Student: Which surface of the target does this binder cover? The target is a thioesterase from Gammaproteobacteria, possibly a single domain of it, and the binder is an 85-residue minibinder.

Target: MVVHQGVAHPNMCDIMGHMTTRYYVAMFDDASYHFLFKAFGWAGDHAQTEGVGWADVKHVIDYADEVGAGDLLEISAQLEKIGGKSLTVSYSMFNISRNNLAATLQSTSVYFDLTARKAIPITDAMRDQASTYLAPASP

Starting binder: SSRRERRRELKRELRRTEQVIEYKAQQIESNKREIRRARRMIREDPENAAYWKFELRELQERLEYNQERLEENLERYRELKRELA

Modelled complex:
């Protein structure tokens, strides 16, 4: 599922013309908001109106190839696991311009009550809503 | 030797091509699931049918694009295998 489309603008790159790691992370973060909206109907305004959100617990990023100034990027998401209170999502940053996989992120986050300041269970309704995005088990 | 260097380079490119093939195959399967969902939602959510029809069209174009890119990468894979033979 595609969750972000971007470009490596020159101001995201070092003097060698390579996108710096902060912008890989920024684009993955943008992608995570779009994923949560598509999967659960959750957006940042729900923090204000519903008092619920998602808290990042762990990010594992593998940088596979450099991204050059002007490269067109696409990030796709795959829901790997829905735990009791946690969510595991894999994101892939694909470089359309170079036809390669630039980086991957495995993200673990928890469903969070912002008022009580604690992790809360992912509901059965949320599980059903997101089930169409759940990756099949590996063979 | 430069022959050994060339083979190492070809092997690295082969591995990258394999990764792209696997990625594109996963995107195609994801696209197919999303298309099925969008078609279902046109029937089950008629109030938002225009949104779901737009989404369906976007997903169909994306599936076609990914299938074409997969074929290109499969051809590249076959070329690299021949050169490494």
């Amino acid at each position: 599922m595609v969750v972000h489309q971007g470009v490596a603008h020159p101001n995201m790159c070092d003097i060698m013309g390579h996108m710096t790691t902060r912008y890989y992370v920024a684009m993955f973060d943008d992608a995570s908001y779009h994923f949560l909206f598509k999967a659960f109907g959750w957006a940042g305004d729900h923090a204000q109106t519903e008092g619920v959100g998602w808290a990042d617990v762990k990010h594992v990023i593998d940088y596979a190839d450099e991204v050059g100034a002007g490269d067109l990027l696409e990030i796709s998401a795959q829901l790997e696991k829905i735990g009791g209170k946690s969510l595991t999502v894999s994101y892939s940053m694909f470089n359309i311009s170079r036809n390669n996989l630039a980086a991957t992120l495995q993200s673990t986050s928890v469903y969070f009550d912002l008022t009580a300041r604690k992790a809360i269970p992912i509901t059965d309704a949320m599980r059903d809503q997101a089930s169409t995005y759940l990756a099949p088990a590996s063979p | 030797s430069s022959r050994r260097e060339r083979r190492r380079e070809l092997k690295r490119e082969l591995r990258r091509t394999e990764q792209v093939i696997e990625y594109k195959a996963q995107q195609i399967e994801s696209n197919k699931r999303e298309i099925r969902r969008a078609r279902r939602m046109i029937r089950e959510d008629p109030e938002n049918a225009a949104y779901w029809k737009f989404e369906l069209r976007e997903l169909q174009e994306r599936l076609e694009y990914n299938q074409e890119r997969l074929e290109e990468n499969l051809e590249r894979y076959r070329e690299l295998k021949r050169e490494l033979a």

Tutor: It covers a patch of strands bearing the target's Met1, Glu74, Ser76, Ser92, Phe94, Asn99 and Leu101, with Asp65 on a loop and Thr132 and Tyr133 on a helix. The binder's first helix makes most of the contacts, and its second adds some more. The structures here are modeled, and every effect on binding is a prediction drawn from them. Each variant is compared with the template, the best design up to that point.

Student: What does Tyr23Phe do, in the binder's first helix?

Tutor: It is expected to leave affinity about the same. Tyr23 hydrogen-bonds to the target's Ser76 and rests against Ser92, Phe94 and Leu101. Phenylalanine gives up the bond but touches all of these residues, so the hydroxyl seems dispensable. The template keeps tyrosine.

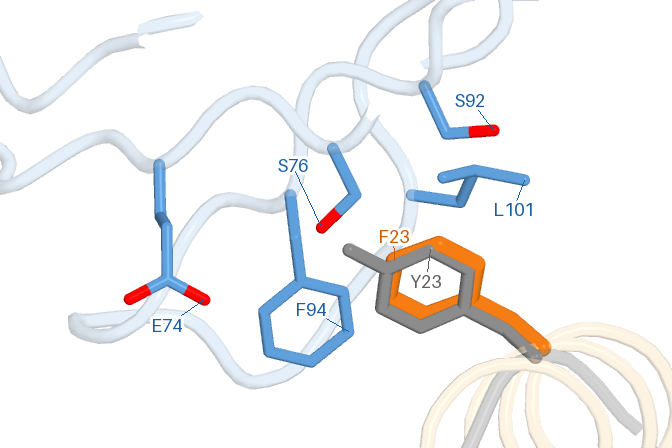
Tyr23Phe, with the old side chain in gray, the new one in orange and the target's Glu74, Ser76, Ser92, Phe94 and Leu101 in blue. Dashes in these pictures mark polar contacts in a single prediction; the description keeps to bonds found in a majority of the models.

Student: And Arg57Ala, in the second helix?

Tutor: No real change in affinity is expected. Neither side chain keeps up a contact with the target, so there is little at the interface to lose. Arg57 stays.

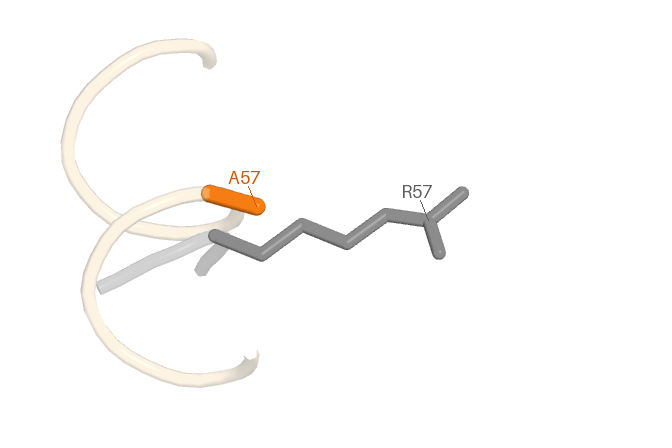
Arg57Ala, with no target residue near enough to be drawn.

Student: What about Lys24Phe, in the first helix?

Tutor: This variant is expected to be a stronger binder, and it becomes the template. Both side chains lie against the target's Phe94, but an aromatic ring probably makes a better partner for it than a flexible, charged lysine. The gain comes even though the binder's Tyr23 loses touch with Leu101.

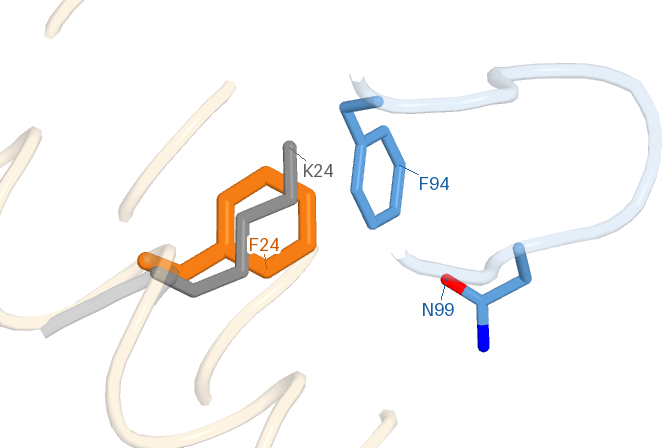
Lys24Phe, shown with the target's Phe94 and Asn99.

Student: How does Gln19Asn fare on that helix?

Tutor: Affinity is expected to hold level. Neither amide has a lasting target contact here. The binder's Tyr23 comes to rest against Ser76, with no evident benefit, and the mutation is not kept.

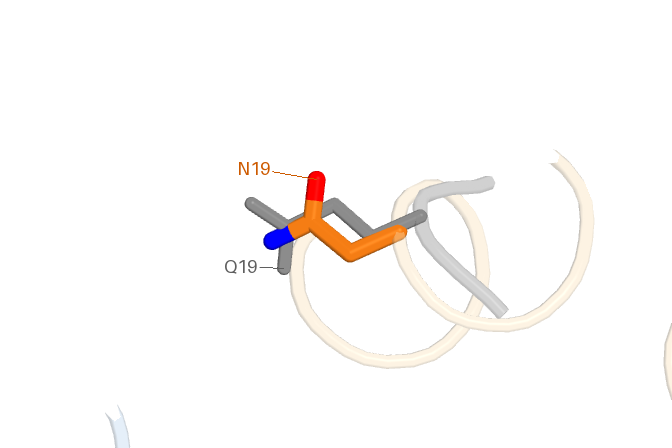
Gln19Asn, with no target residue within drawing range.

Student: What happens with Tyr23Gln?

Tutor: It is expected to reduce affinity sharply. The template's tyrosine lies against the target's Ser92 and Phe94, whereas with glutamine the binder cannot be placed on the target with any confidence. Since phenylalanine is tolerated, I infer that this spot needs a broad, largely nonpolar ring. Tyr23 remains.

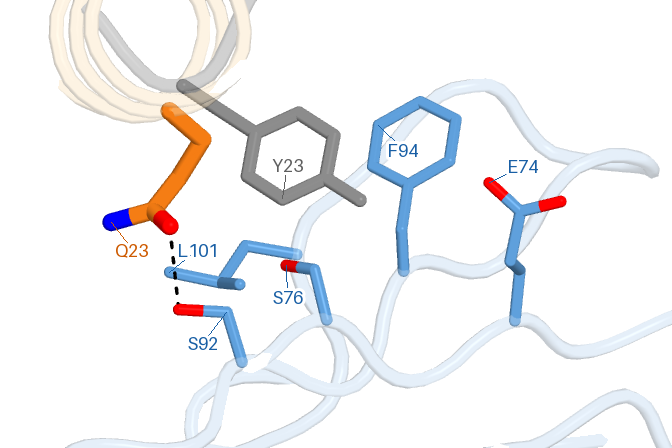
Tyr23Gln, shown with the target's Glu74, Ser76, Ser92, Phe94 and Leu101.

Student: And Gln27Asn, one helical turn along?

Tutor: That mutation is expected to enhance affinity, and it joins Phe24 in the template. Asparagine preserves glutamine's hydrogen bond to the target's Ser76 with a shorter side chain. Elsewhere, the binder's Val20 now meets Asn100, Tyr23 settles against Ser76, and Glu34 forms a salt bridge with Lys38. The shorter reach may let the helix sit more snugly.

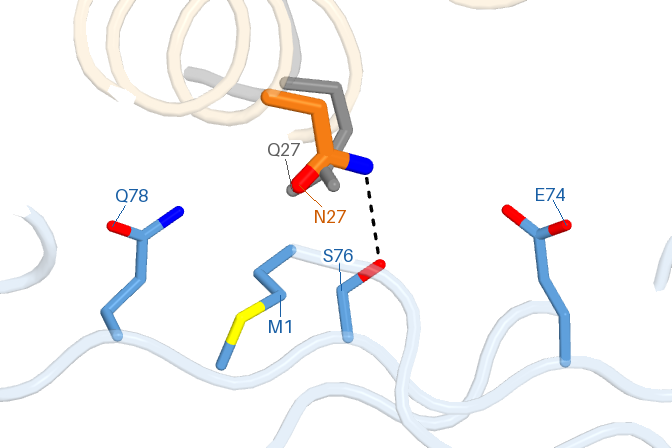
Gln27Asn, shown with the target's Met1, Glu74, Ser76 and Gln78.

Student: What does Val20Ile do in the same helix?

Tutor: It is expected to give a weaker binder. Valine nestles against the target's Phe94, Asn99 and Asn100. Isoleucine loses Asn100, and the hydrogen bond from the binder's Asn73 to Asn99 also disappears. The extra carbon may crowd a tight space, and the template is unchanged.

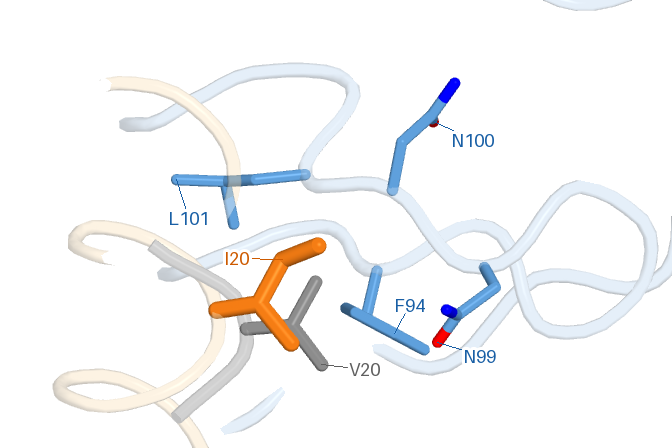
Val20Ile, shown with the target's Phe94, Asn99, Asn100 and Leu101.

Student: What about Glu55Tyr, in the second helix?

Tutor: Affinity is expected to fall, so Glu55 stays. Glutamate only grazes the target's Lys38, and tyrosine finds no steady partner. Losing a negative charge near that lysine could matter, though so faint a contact is thin evidence.

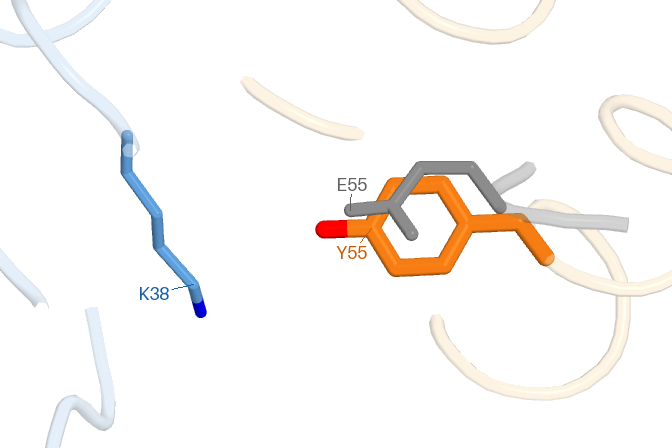
Glu55Tyr, shown with the target's Lys38.

Student: And the charge reversal Arg16Asp, in the first helix?

Tutor: It is expected to make little difference to affinity. Arginine forms a salt bridge with the target's Asp65, while aspartate puts a like charge beside it. The contacts don't explain why this is tolerated, although water may screen the charges. The template retains Arg16.

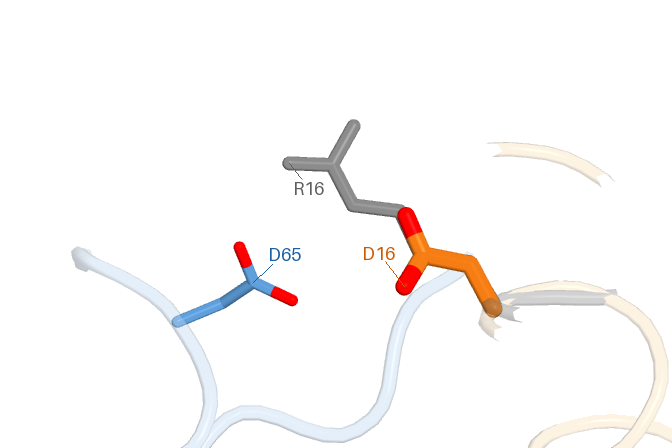
Arg16Asp, shown with the target's Asp65.

Student: How does Val20Ala compare?

Tutor: It is expected to enhance affinity and is carried forward with Phe24 and Asn27. Alanine keeps the contact with the target's Phe94 and gives up Asn99 and Asn100, while the binder's Arg16 now leans on Asn100. Taken with the isoleucine result, this suggests that a small side chain lets the helix fit better, even if it touches less itself.

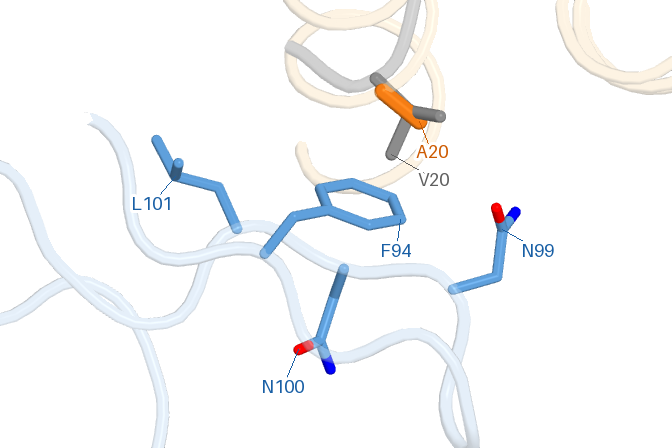
Val20Ala, shown with the target's Phe94, Asn99, Asn100 and Leu101.

Student: What about Arg37Asn, farther along the first helix?

Tutor: The variant is expected to bind about as well as the template, and is set aside. Arginine lies against the target's Thr132 and hydrogen-bonds to Tyr133. Asparagine still touches Thr132 and bonds to it instead, so the link to Tyr133 appears unnecessary.

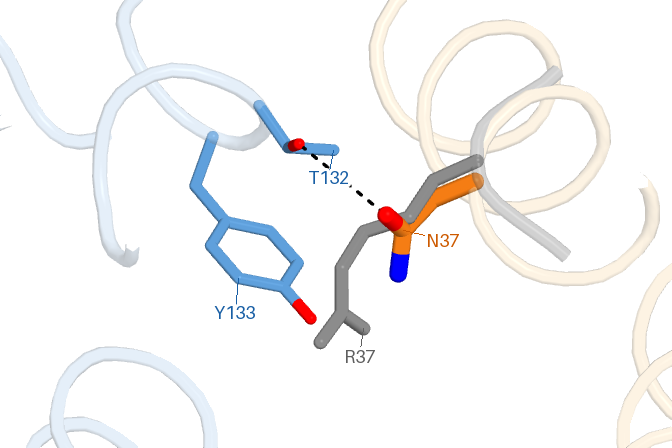
Arg37Asn, shown with the target's Thr132 and Tyr133.

Student: And Arg12Lys, earlier in that helix?

Tutor: Affinity is expected to stay where it is. The positive charge is conserved, and neither residue engages the target consistently. Arg12 is retained.

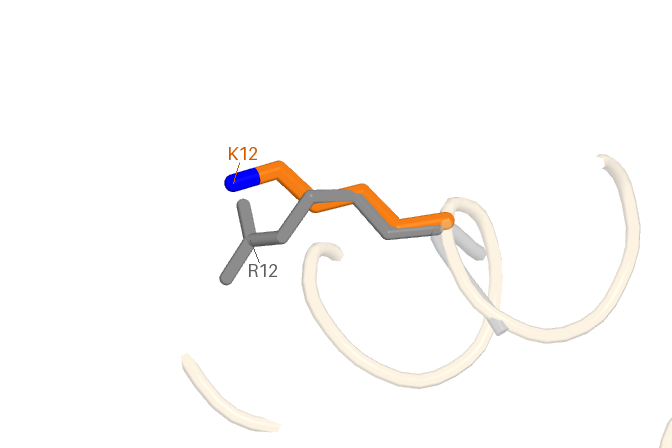
Arg12Lys, with no target residue close enough to appear.

Student: What does Ser30Trp do, also in the first helix?

Tutor: It is expected to reduce affinity. Serine hydrogen-bonds to the backbone of the target's Met1. Tryptophan loses that bond, spreads over Met1, Gln78, Tyr133, Leu134 and Ala135, and bonds to Gln78. The binder's Tyr23 also gains contact with Glu74 and its Arg33 bonds to the Leu134 backbone, while its Glu34 parts from Tyr133. More contact need not mean a better fit: the bulky ring may shift the helix, or the serine's bond may be worth more. Ser30 stays.

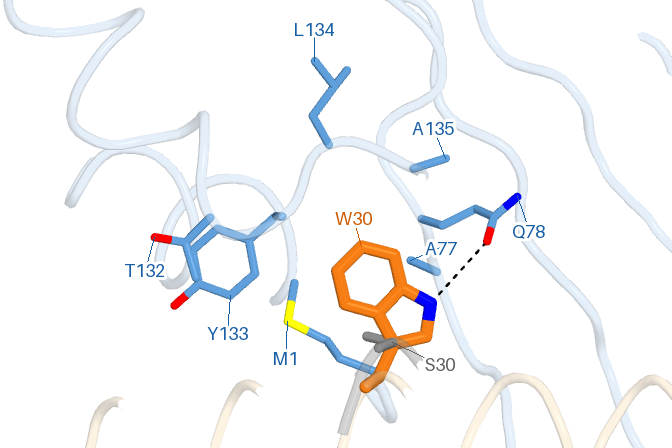
Ser30Trp, shown with the target's Met1, Ala77, Gln78, Thr132, Tyr133, Leu134 and Ala135.

Student: How about Tyr65Phe, in the binder's second helix?

Tutor: No appreciable shift in affinity is expected. Tyrosine just brushes the target's Ile96, and phenylalanine sits more fully against it. That is a reasonable nonpolar pairing, but apparently a minor one, and it is not adopted.

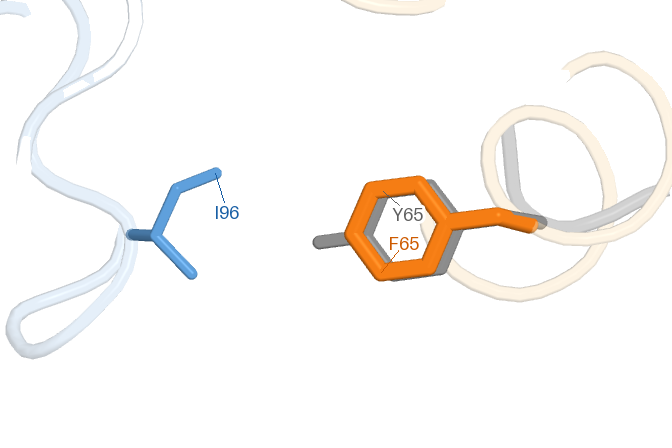
Tyr65Phe, shown with the target's Ile96.

Student: And Asn73Leu, on the same helix?

Tutor: A weaker binder is expected, so the template keeps Asn73. Its amide hydrogen-bonds to the target's Asn99. Leucine is similar in size but cannot make that bond and hardly reaches Asn99, which suggests that the polar pairing matters.

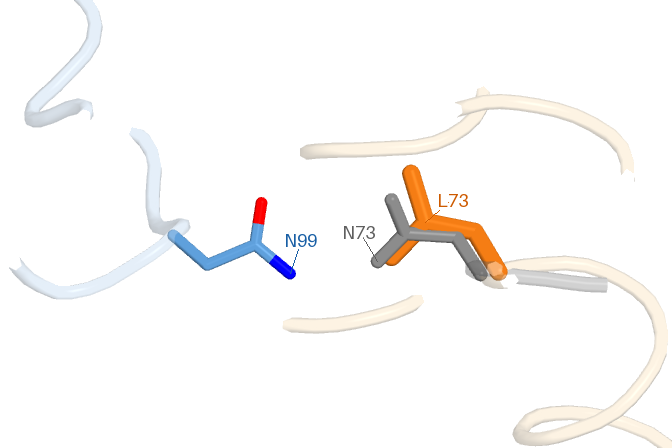
Asn73Leu, shown with the target's Asn99.

Student: What happens with Arg37Leu?

Tutor: It is expected to leave affinity essentially unchanged. Leucine keeps arginine's contact with the target's Thr132 and drops the hydrogen bond to Tyr133. Charged, polar and nonpolar side chains all serve here, so the position seems permissive. Arg37 remains.

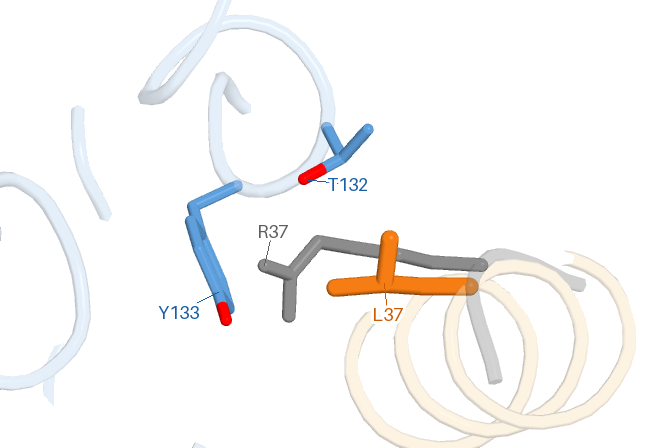
Arg37Leu, shown with the target's Thr132 and Tyr133.

Student: And Tyr23His?

Tutor: This variant is expected to be a far weaker binder and is not kept. In the current template, tyrosine hydrogen-bonds to the target's Glu74 and Ser76 and lies against Ser76, Ser92 and Phe94. Histidine holds on to Glu74 and Phe94 but loses both serines. New contacts from the binder's Asn27 to Glu74 and Ser30 to Met1 do not compensate. Its ring is probably too small and polar to stand in for tyrosine or phenylalanine.

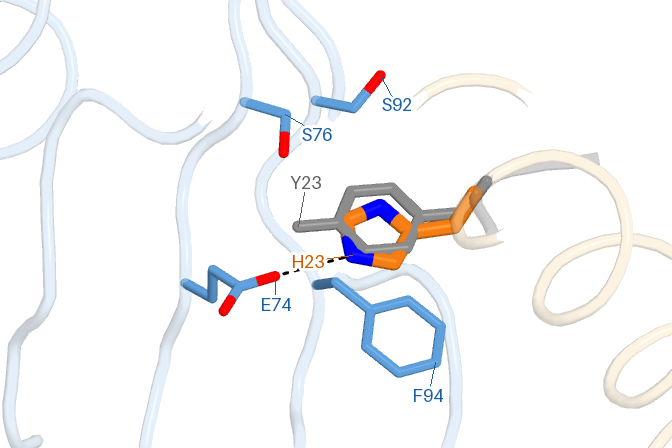
Tyr23His, shown with the target's Glu74, Ser76, Ser92 and Phe94.

Student: Which design comes out best overall?

Tutor: The one carrying Lys24Phe, Gln27Asn and Val20Ala. It is expected to be a much stronger binder than the starting design, and its interface is modeled with confidence.

Final binder: SSRRERRRELKRELRRTEQAIEYFAQNIESNKREIRRARRMIREDPENAAYWKFELRELQERLEYNQERLEENLERYRELKRELA

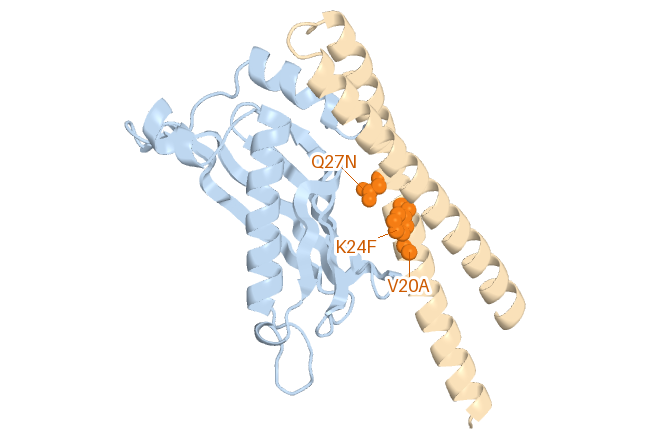
The whole final complex, with the target in pale blue, the binder in pale orange and the side chains that differ from the start as orange spheres.

Student: So what does this target want from a binder?

Tutor: The predictions favor a helix fitted closely over the target's Phe94, Ser92 and Ser76. On the binder, that means a large aromatic ring at position 23, either tyrosine or phenylalanine, with phenylalanine at 24 and a small alanine at 20 flanking Phe94, and a short amide at 27 bonding to Ser76. Around this core, they favor Ser30 for the target's Met1 backbone, Asn73 for its Asn99 and, more tentatively as to the reason, Glu55 near its Lys38. Binder positions 12, 16, 19, 37, 57 and 65 tolerate the substitutions tried, with no expected gain.

Above all, the predictions argue against glutamine or histidine at 23. They also disfavor extra bulk at 20 or 30, and replacing the polar side chains at 55 and 73 with more hydrophobic ones.